User: The target is a bacterial restriction endonuclease type IV Mrr domain-containing protein.

Target sequence: MEERSVLHPNQFQVNEAWIAFKLNDRPIRTEQDGDFDFIALMDTASCFILSSASVPAHGAEPTEMESRRLLQQGQERKKQLPKTLLVPSGQPAQFLAAAARRKGIEVVCVEENQLLIFIGEAREGFRERFGSGDAR

Starting nanobody, numbered sequentially: ELQLVESGGGLVQAGGSLTVSCAASGFTFSMRTMGWSRQAPGKERELVAAILPDGSTKYADTVKGRFTISRDNAKNTLYLQMNSLKPEDTAMYYCAKGDNFRPDGFAYWGQGTQVTVSG

Reply: All structures and binding effects here are computational predictions, not measurements.

User: What do Asp54Ser and Ser56Lys do together in the binder's CDR2?

Reply: Predicted affinity is far lower, so the starting design stays. Ser56 originally hydrogen-bonds to target His8, while Asp54 grazes target His8 and Ile117. The variant cannot be placed reliably. A long lysine may fit poorly beside His8, but neither edit is tested alone.

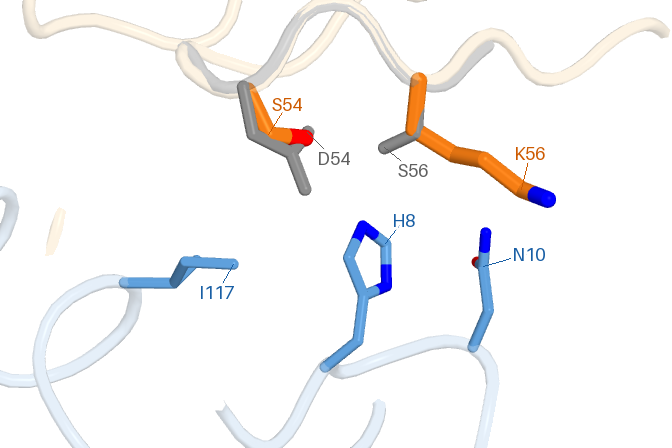
Asp54Ser and Ser56Lys overlaid on the earlier pose, with old side chains gray, new ones orange, and target His8, Asn10 and Ile117 blue. Throughout, dashed lines are the polar contacts of just the one model drawn; the text goes by what most predictions agree on, which may be fewer bonds.

User: What about Pro53Asn, also in CDR2?

Reply: Predicted affinity is about the same, and the edit is not kept. Either residue only brushes target Glu121. Binder Phe101 gains a contact with target Phe130, without evident benefit.

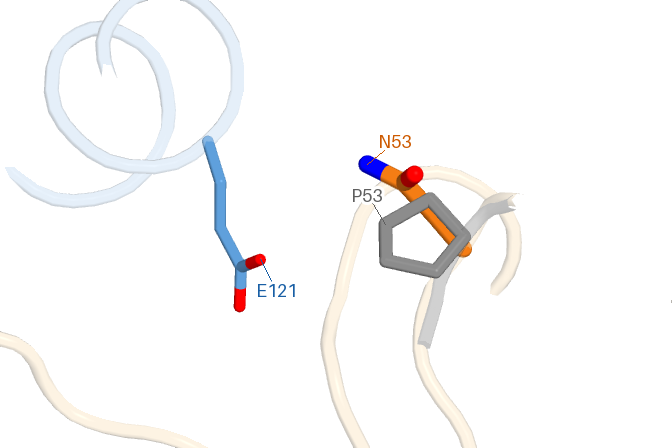
Pro53Asn beside target Glu121.

User: And Asn100His in CDR3?

Reply: This variant is expected to be a stronger binder and becomes the best design so far. Histidine gives up a hydrogen bond to the backbone of target Cys47 but keeps the backbone pairing with Ile49. Its packing extends from target Ile49 and Ala122 to Met42, Cys47 and Glu121, suggesting that the ring fills this site better. Elsewhere, binder Arg32 gains a salt bridge to target Glu128, while CDR2 loses some contact.

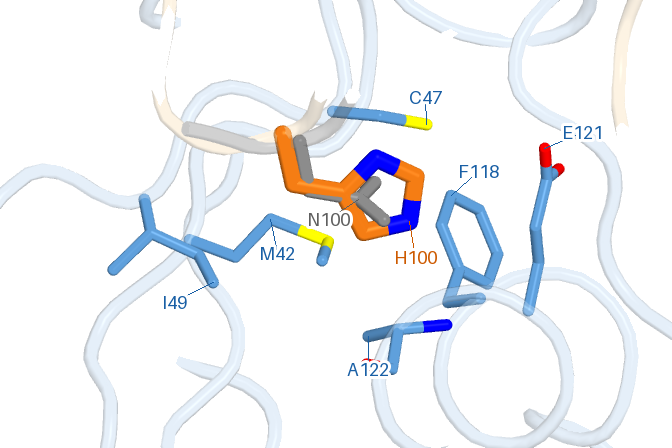
Asn100His among target Met42, Cys47, Ile49, Phe118, Glu121 and Ala122.

User: How does Thr33Arg in CDR1 fare?

Reply: Predicted affinity is essentially unchanged, so threonine stays. It hydrogen-bonds to target Glu121 through both backbone and side chain. Arginine keeps the backbone bond, swaps the other for a salt bridge, and rests against target Cys47 and Glu121, apparently an even trade here.

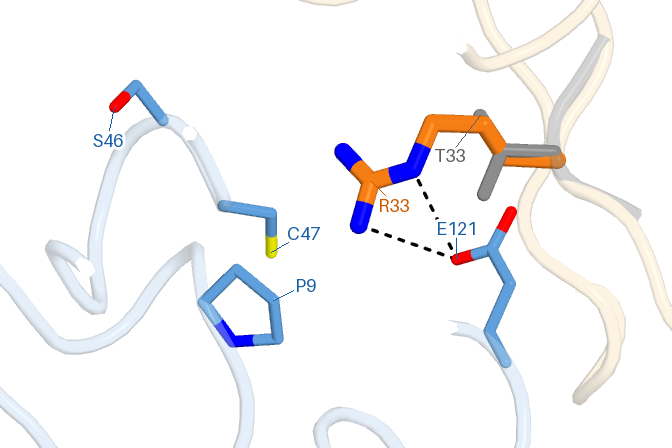
Thr33Arg with target Pro9, Ser46, Cys47 and Glu121.

User: What about Arg32Lys next door?

Reply: The variant is expected to be a much weaker binder and is dropped. Arg32 lies against target Glu121 and Glu124 and forms salt bridges with Glu121 and Glu128. With lysine, no dependable binding arrangement emerges. Positive charge alone seems insufficient, perhaps because arginine's broad guanidinium group can span the glutamates.

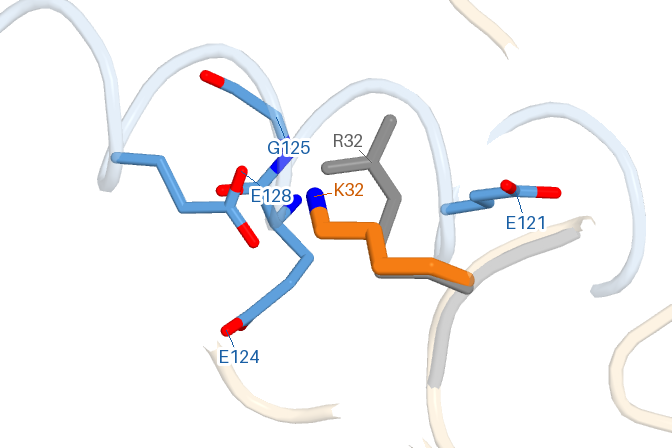
Arg32Lys overlaid on the earlier pose, near target Glu121, Glu124, Gly125 and Glu128.

User: And Thr33His?

Reply: Predicted affinity is higher, making this the best design so far. Histidine preserves threonine's backbone and side-chain hydrogen bonding to target Glu121 and also packs against it. That added contact probably explains the gain.

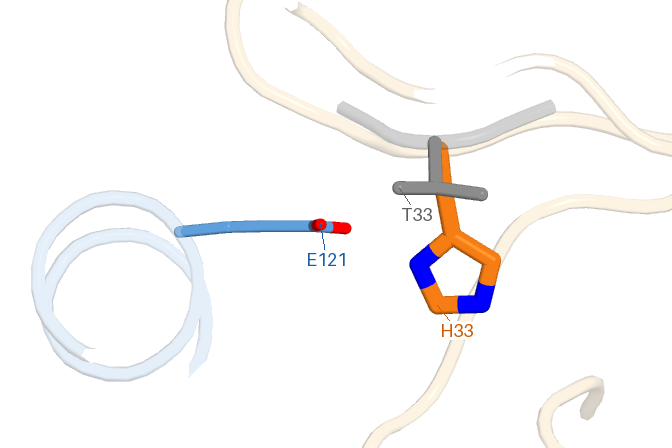
Thr33His beside target Glu121.

User: What happens with Met31Ala and His33Arg in CDR1?

Reply: Predicted affinity is lower, and neither edit is kept. Alanine still touches target Glu124, as methionine does, but offers less surface. Arginine replaces histidine's side-chain hydrogen bond to target Glu121 with a salt bridge and contacts Cys47. Either edit could be responsible.

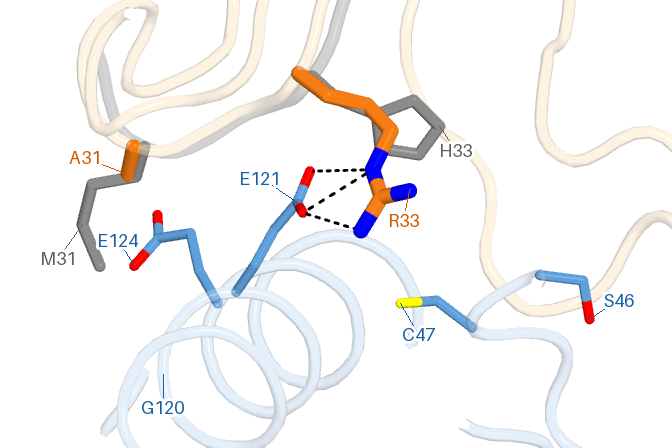
Met31Ala and His33Arg with target Ser46, Cys47, Gly120, Glu121 and Glu124.

User: How about Leu52Tyr in CDR2 with Phe101Trp in CDR3?

Reply: This is expected to be a stronger binder, and both edits carry forward. Tyr52, like leucine, sits against target Pro9. Trp101 retains phenylalanine's contacts with target Ile49 and Arg129 and adds Gly125, Phe126 and Phe130. Binder Asp54 also settles against target Ile117, and the backbone of binder Thr57 hydrogen-bonds to target Asn10. The larger indole plausibly covers its largely hydrophobic patch better, though the edits' contributions cannot be separated.

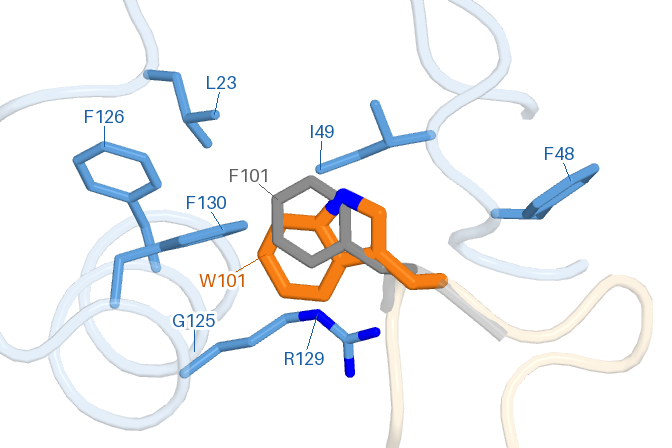
Phe101Trp among target Ile49, Gly125, Phe126, Arg129 and Phe130.

User: And Lys58His in CDR2 with Lys97Tyr in CDR3?

Reply: Predicted affinity is far lower, so both lysines stay. Lys58 only skims target Asn10 and Ala45, whereas Lys97 forms a salt bridge with target Glu128. Losing that bridge is a plausible cause, but the edits come together and the variant's placement is uncertain.

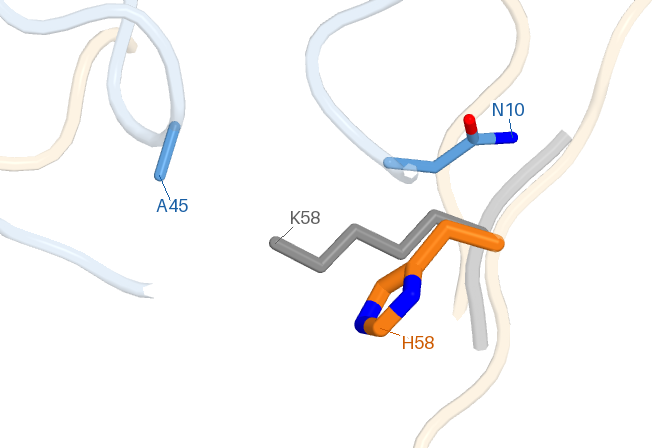
Lys58His near target Asn10 and Ala45.

User: What does Phe106Tyr in CDR3 do?

Reply: It is expected to give a weaker binder and is set aside. Neither residue touches the target consistently, so the contacts do not explain the result.

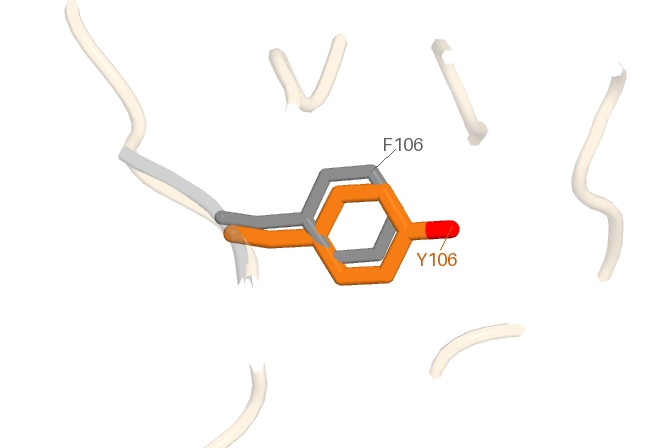
Phe106Tyr, with no target residue close enough to draw.

User: What if His33Arg and Phe106Tyr are combined?

Reply: Predicted affinity is higher, and this becomes the best design so far. Arg33 keeps histidine's packing with target Cys47 and Glu121 and its backbone bond to Glu121. It trades the side-chain hydrogen bond for a salt bridge and newly bonds to the backbone of target Ser46. Tyr106 still makes no steady contact. Since Phe106Tyr alone is unfavorable, arginine appears to help in this setting, possibly through the Ser46 bond that the earlier Arg33 variants lack.

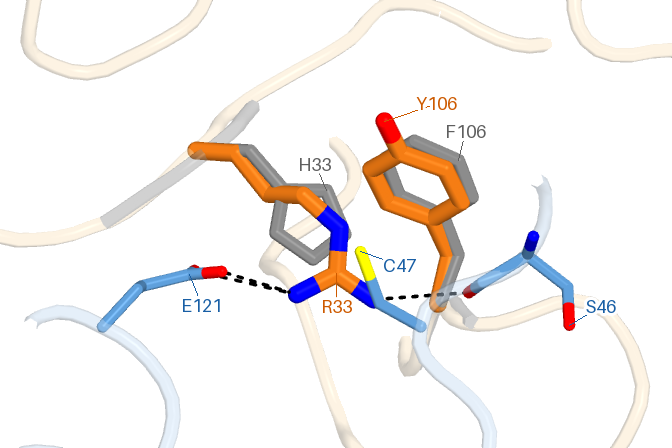
His33Arg and Phe106Tyr, shown with target Ser46, Cys47 and Glu121.

User: How do Trp101Tyr and Arg102Glu in CDR3 fare?

Reply: Predicted affinity hardly moves, and neither is adopted. Tyrosine keeps contact with target Ile49, Arg129 and Phe130 but loses Gly125 and Phe126. Binder position 102 only grazes target Phe48 with either charge. Both edits seem tolerated, although their effects could cancel.

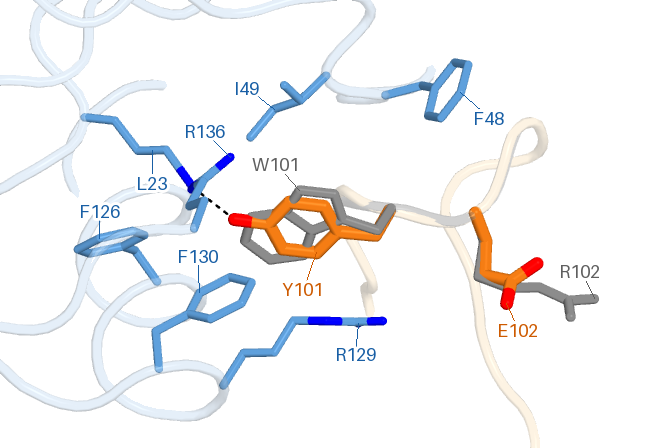
Trp101Tyr and Arg102Glu near target Phe48, Ile49, Phe126, Arg129 and Phe130.

User: What about Arg32Asn with Arg102Met?

Reply: The variant is expected to be a far weaker binder and is discarded. Asn32 scarcely reaches target Glu121 and Glu128, losing arginine's salt bridges, while Met102 remains at the fringe of target Phe48. Binder Arg33 also loses its bond to target Ser46. Position 32 is the likelier cause, consistent with Arg32Lys, though it is not isolated here.

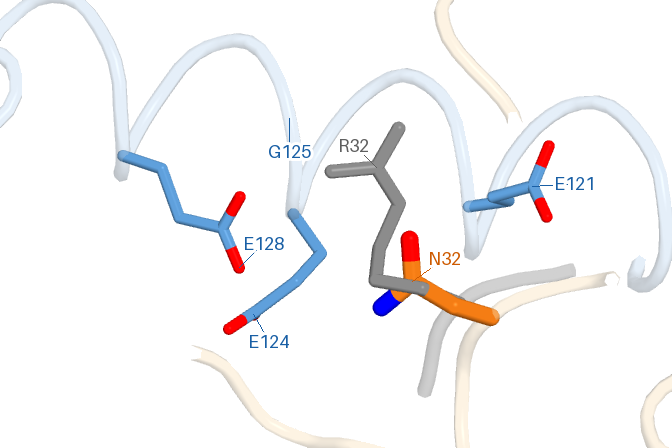
Arg32Asn with target Glu121, Glu124, Gly125 and Glu128.

User: And Arg33Thr, restoring the starting residue?

Reply: Predicted affinity is lower, so arginine stays. Threonine hydrogen-bonds to target Glu121 but lacks the salt bridge, the packing and the bond to target Ser46. These two residues tie in an earlier design, so arginine's advantage seems to depend on the rest of the binder.

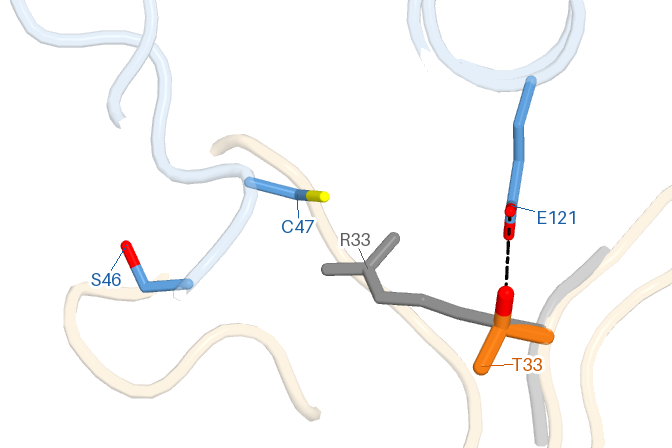
Arg33Thr beside target Ser46, Cys47 and Glu121.

User: What does Trp101Lys do?

Reply: Predicted affinity is much lower, and tryptophan stays. Lysine loses the contacts with target Ile49, Gly125, Phe126 and Phe130 and puts a positive charge beside target Arg129. Binder Arg32 also loses its salt bridge to target Glu121. Lost packing and charge repulsion probably both contribute.

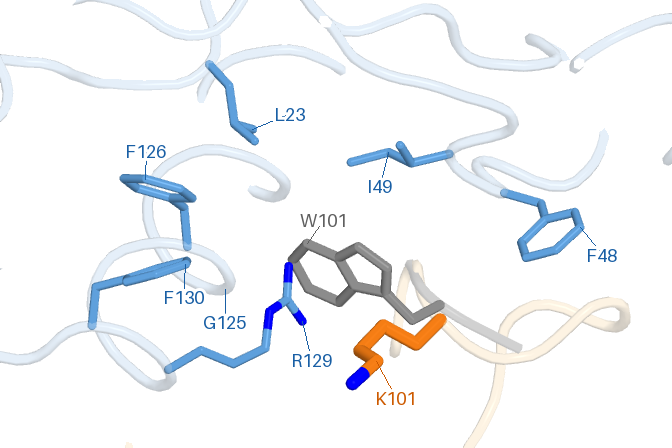
Trp101Lys among target Ile49, Gly125, Phe126, Arg129 and Phe130.

User: Which design is best overall?

Reply: The one carrying Thr33Arg, Leu52Tyr, Asn100His, Phe101Trp and Phe106Tyr. Its predicted affinity is far higher than the starting design's, and its interface is modelled with confidence.

Final sequence: ELQLVESGGGLVQAGGSLTVSCAASGFTFSMRRMGWSRQAPGKERELVAAIYPDGSTKYADTVKGRFTISRDNAKNTLYLQMNSLKPEDTAMYYCAKGDHWRPDGYAYWGQGTQVTVSG

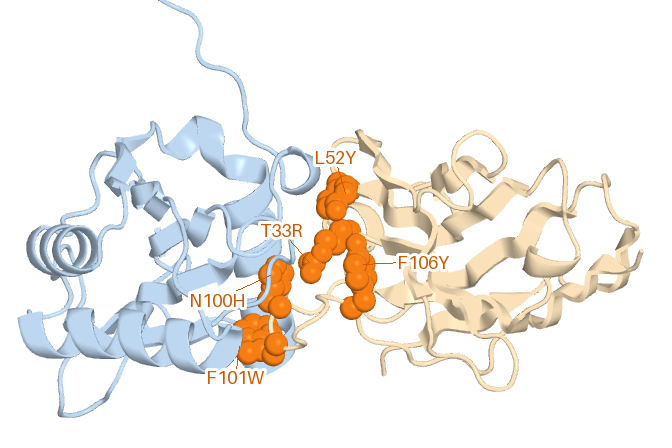
The final complex, with the target pale blue, the binder pale orange and side chains that differ from the start as orange spheres.

User: What does this target want from a binder?

Reply: The predictions favor positive side chains facing the target's acidic helix: binder Arg32 spanning Glu121 and Glu128, and Lys97 pairing with Glu128. Binder position 33 suits histidine, or arginine when it also reaches the backbone of target Ser46. In CDR3, they favor histidine at 100, its backbone paired with target Ile49, and an aromatic residue such as tryptophan at 101, against target Ile49, Arg129 and Phe130. Binder Tyr52 and Ser56 cover target His8 and Pro9.

They disfavor replacing Arg32, even with lysine, and placing lysine beside target Arg129. The paired edits at binder positions 54 and 56, and at 58 and 97, also fare poorly, so the predictions favor leaving those residues intact.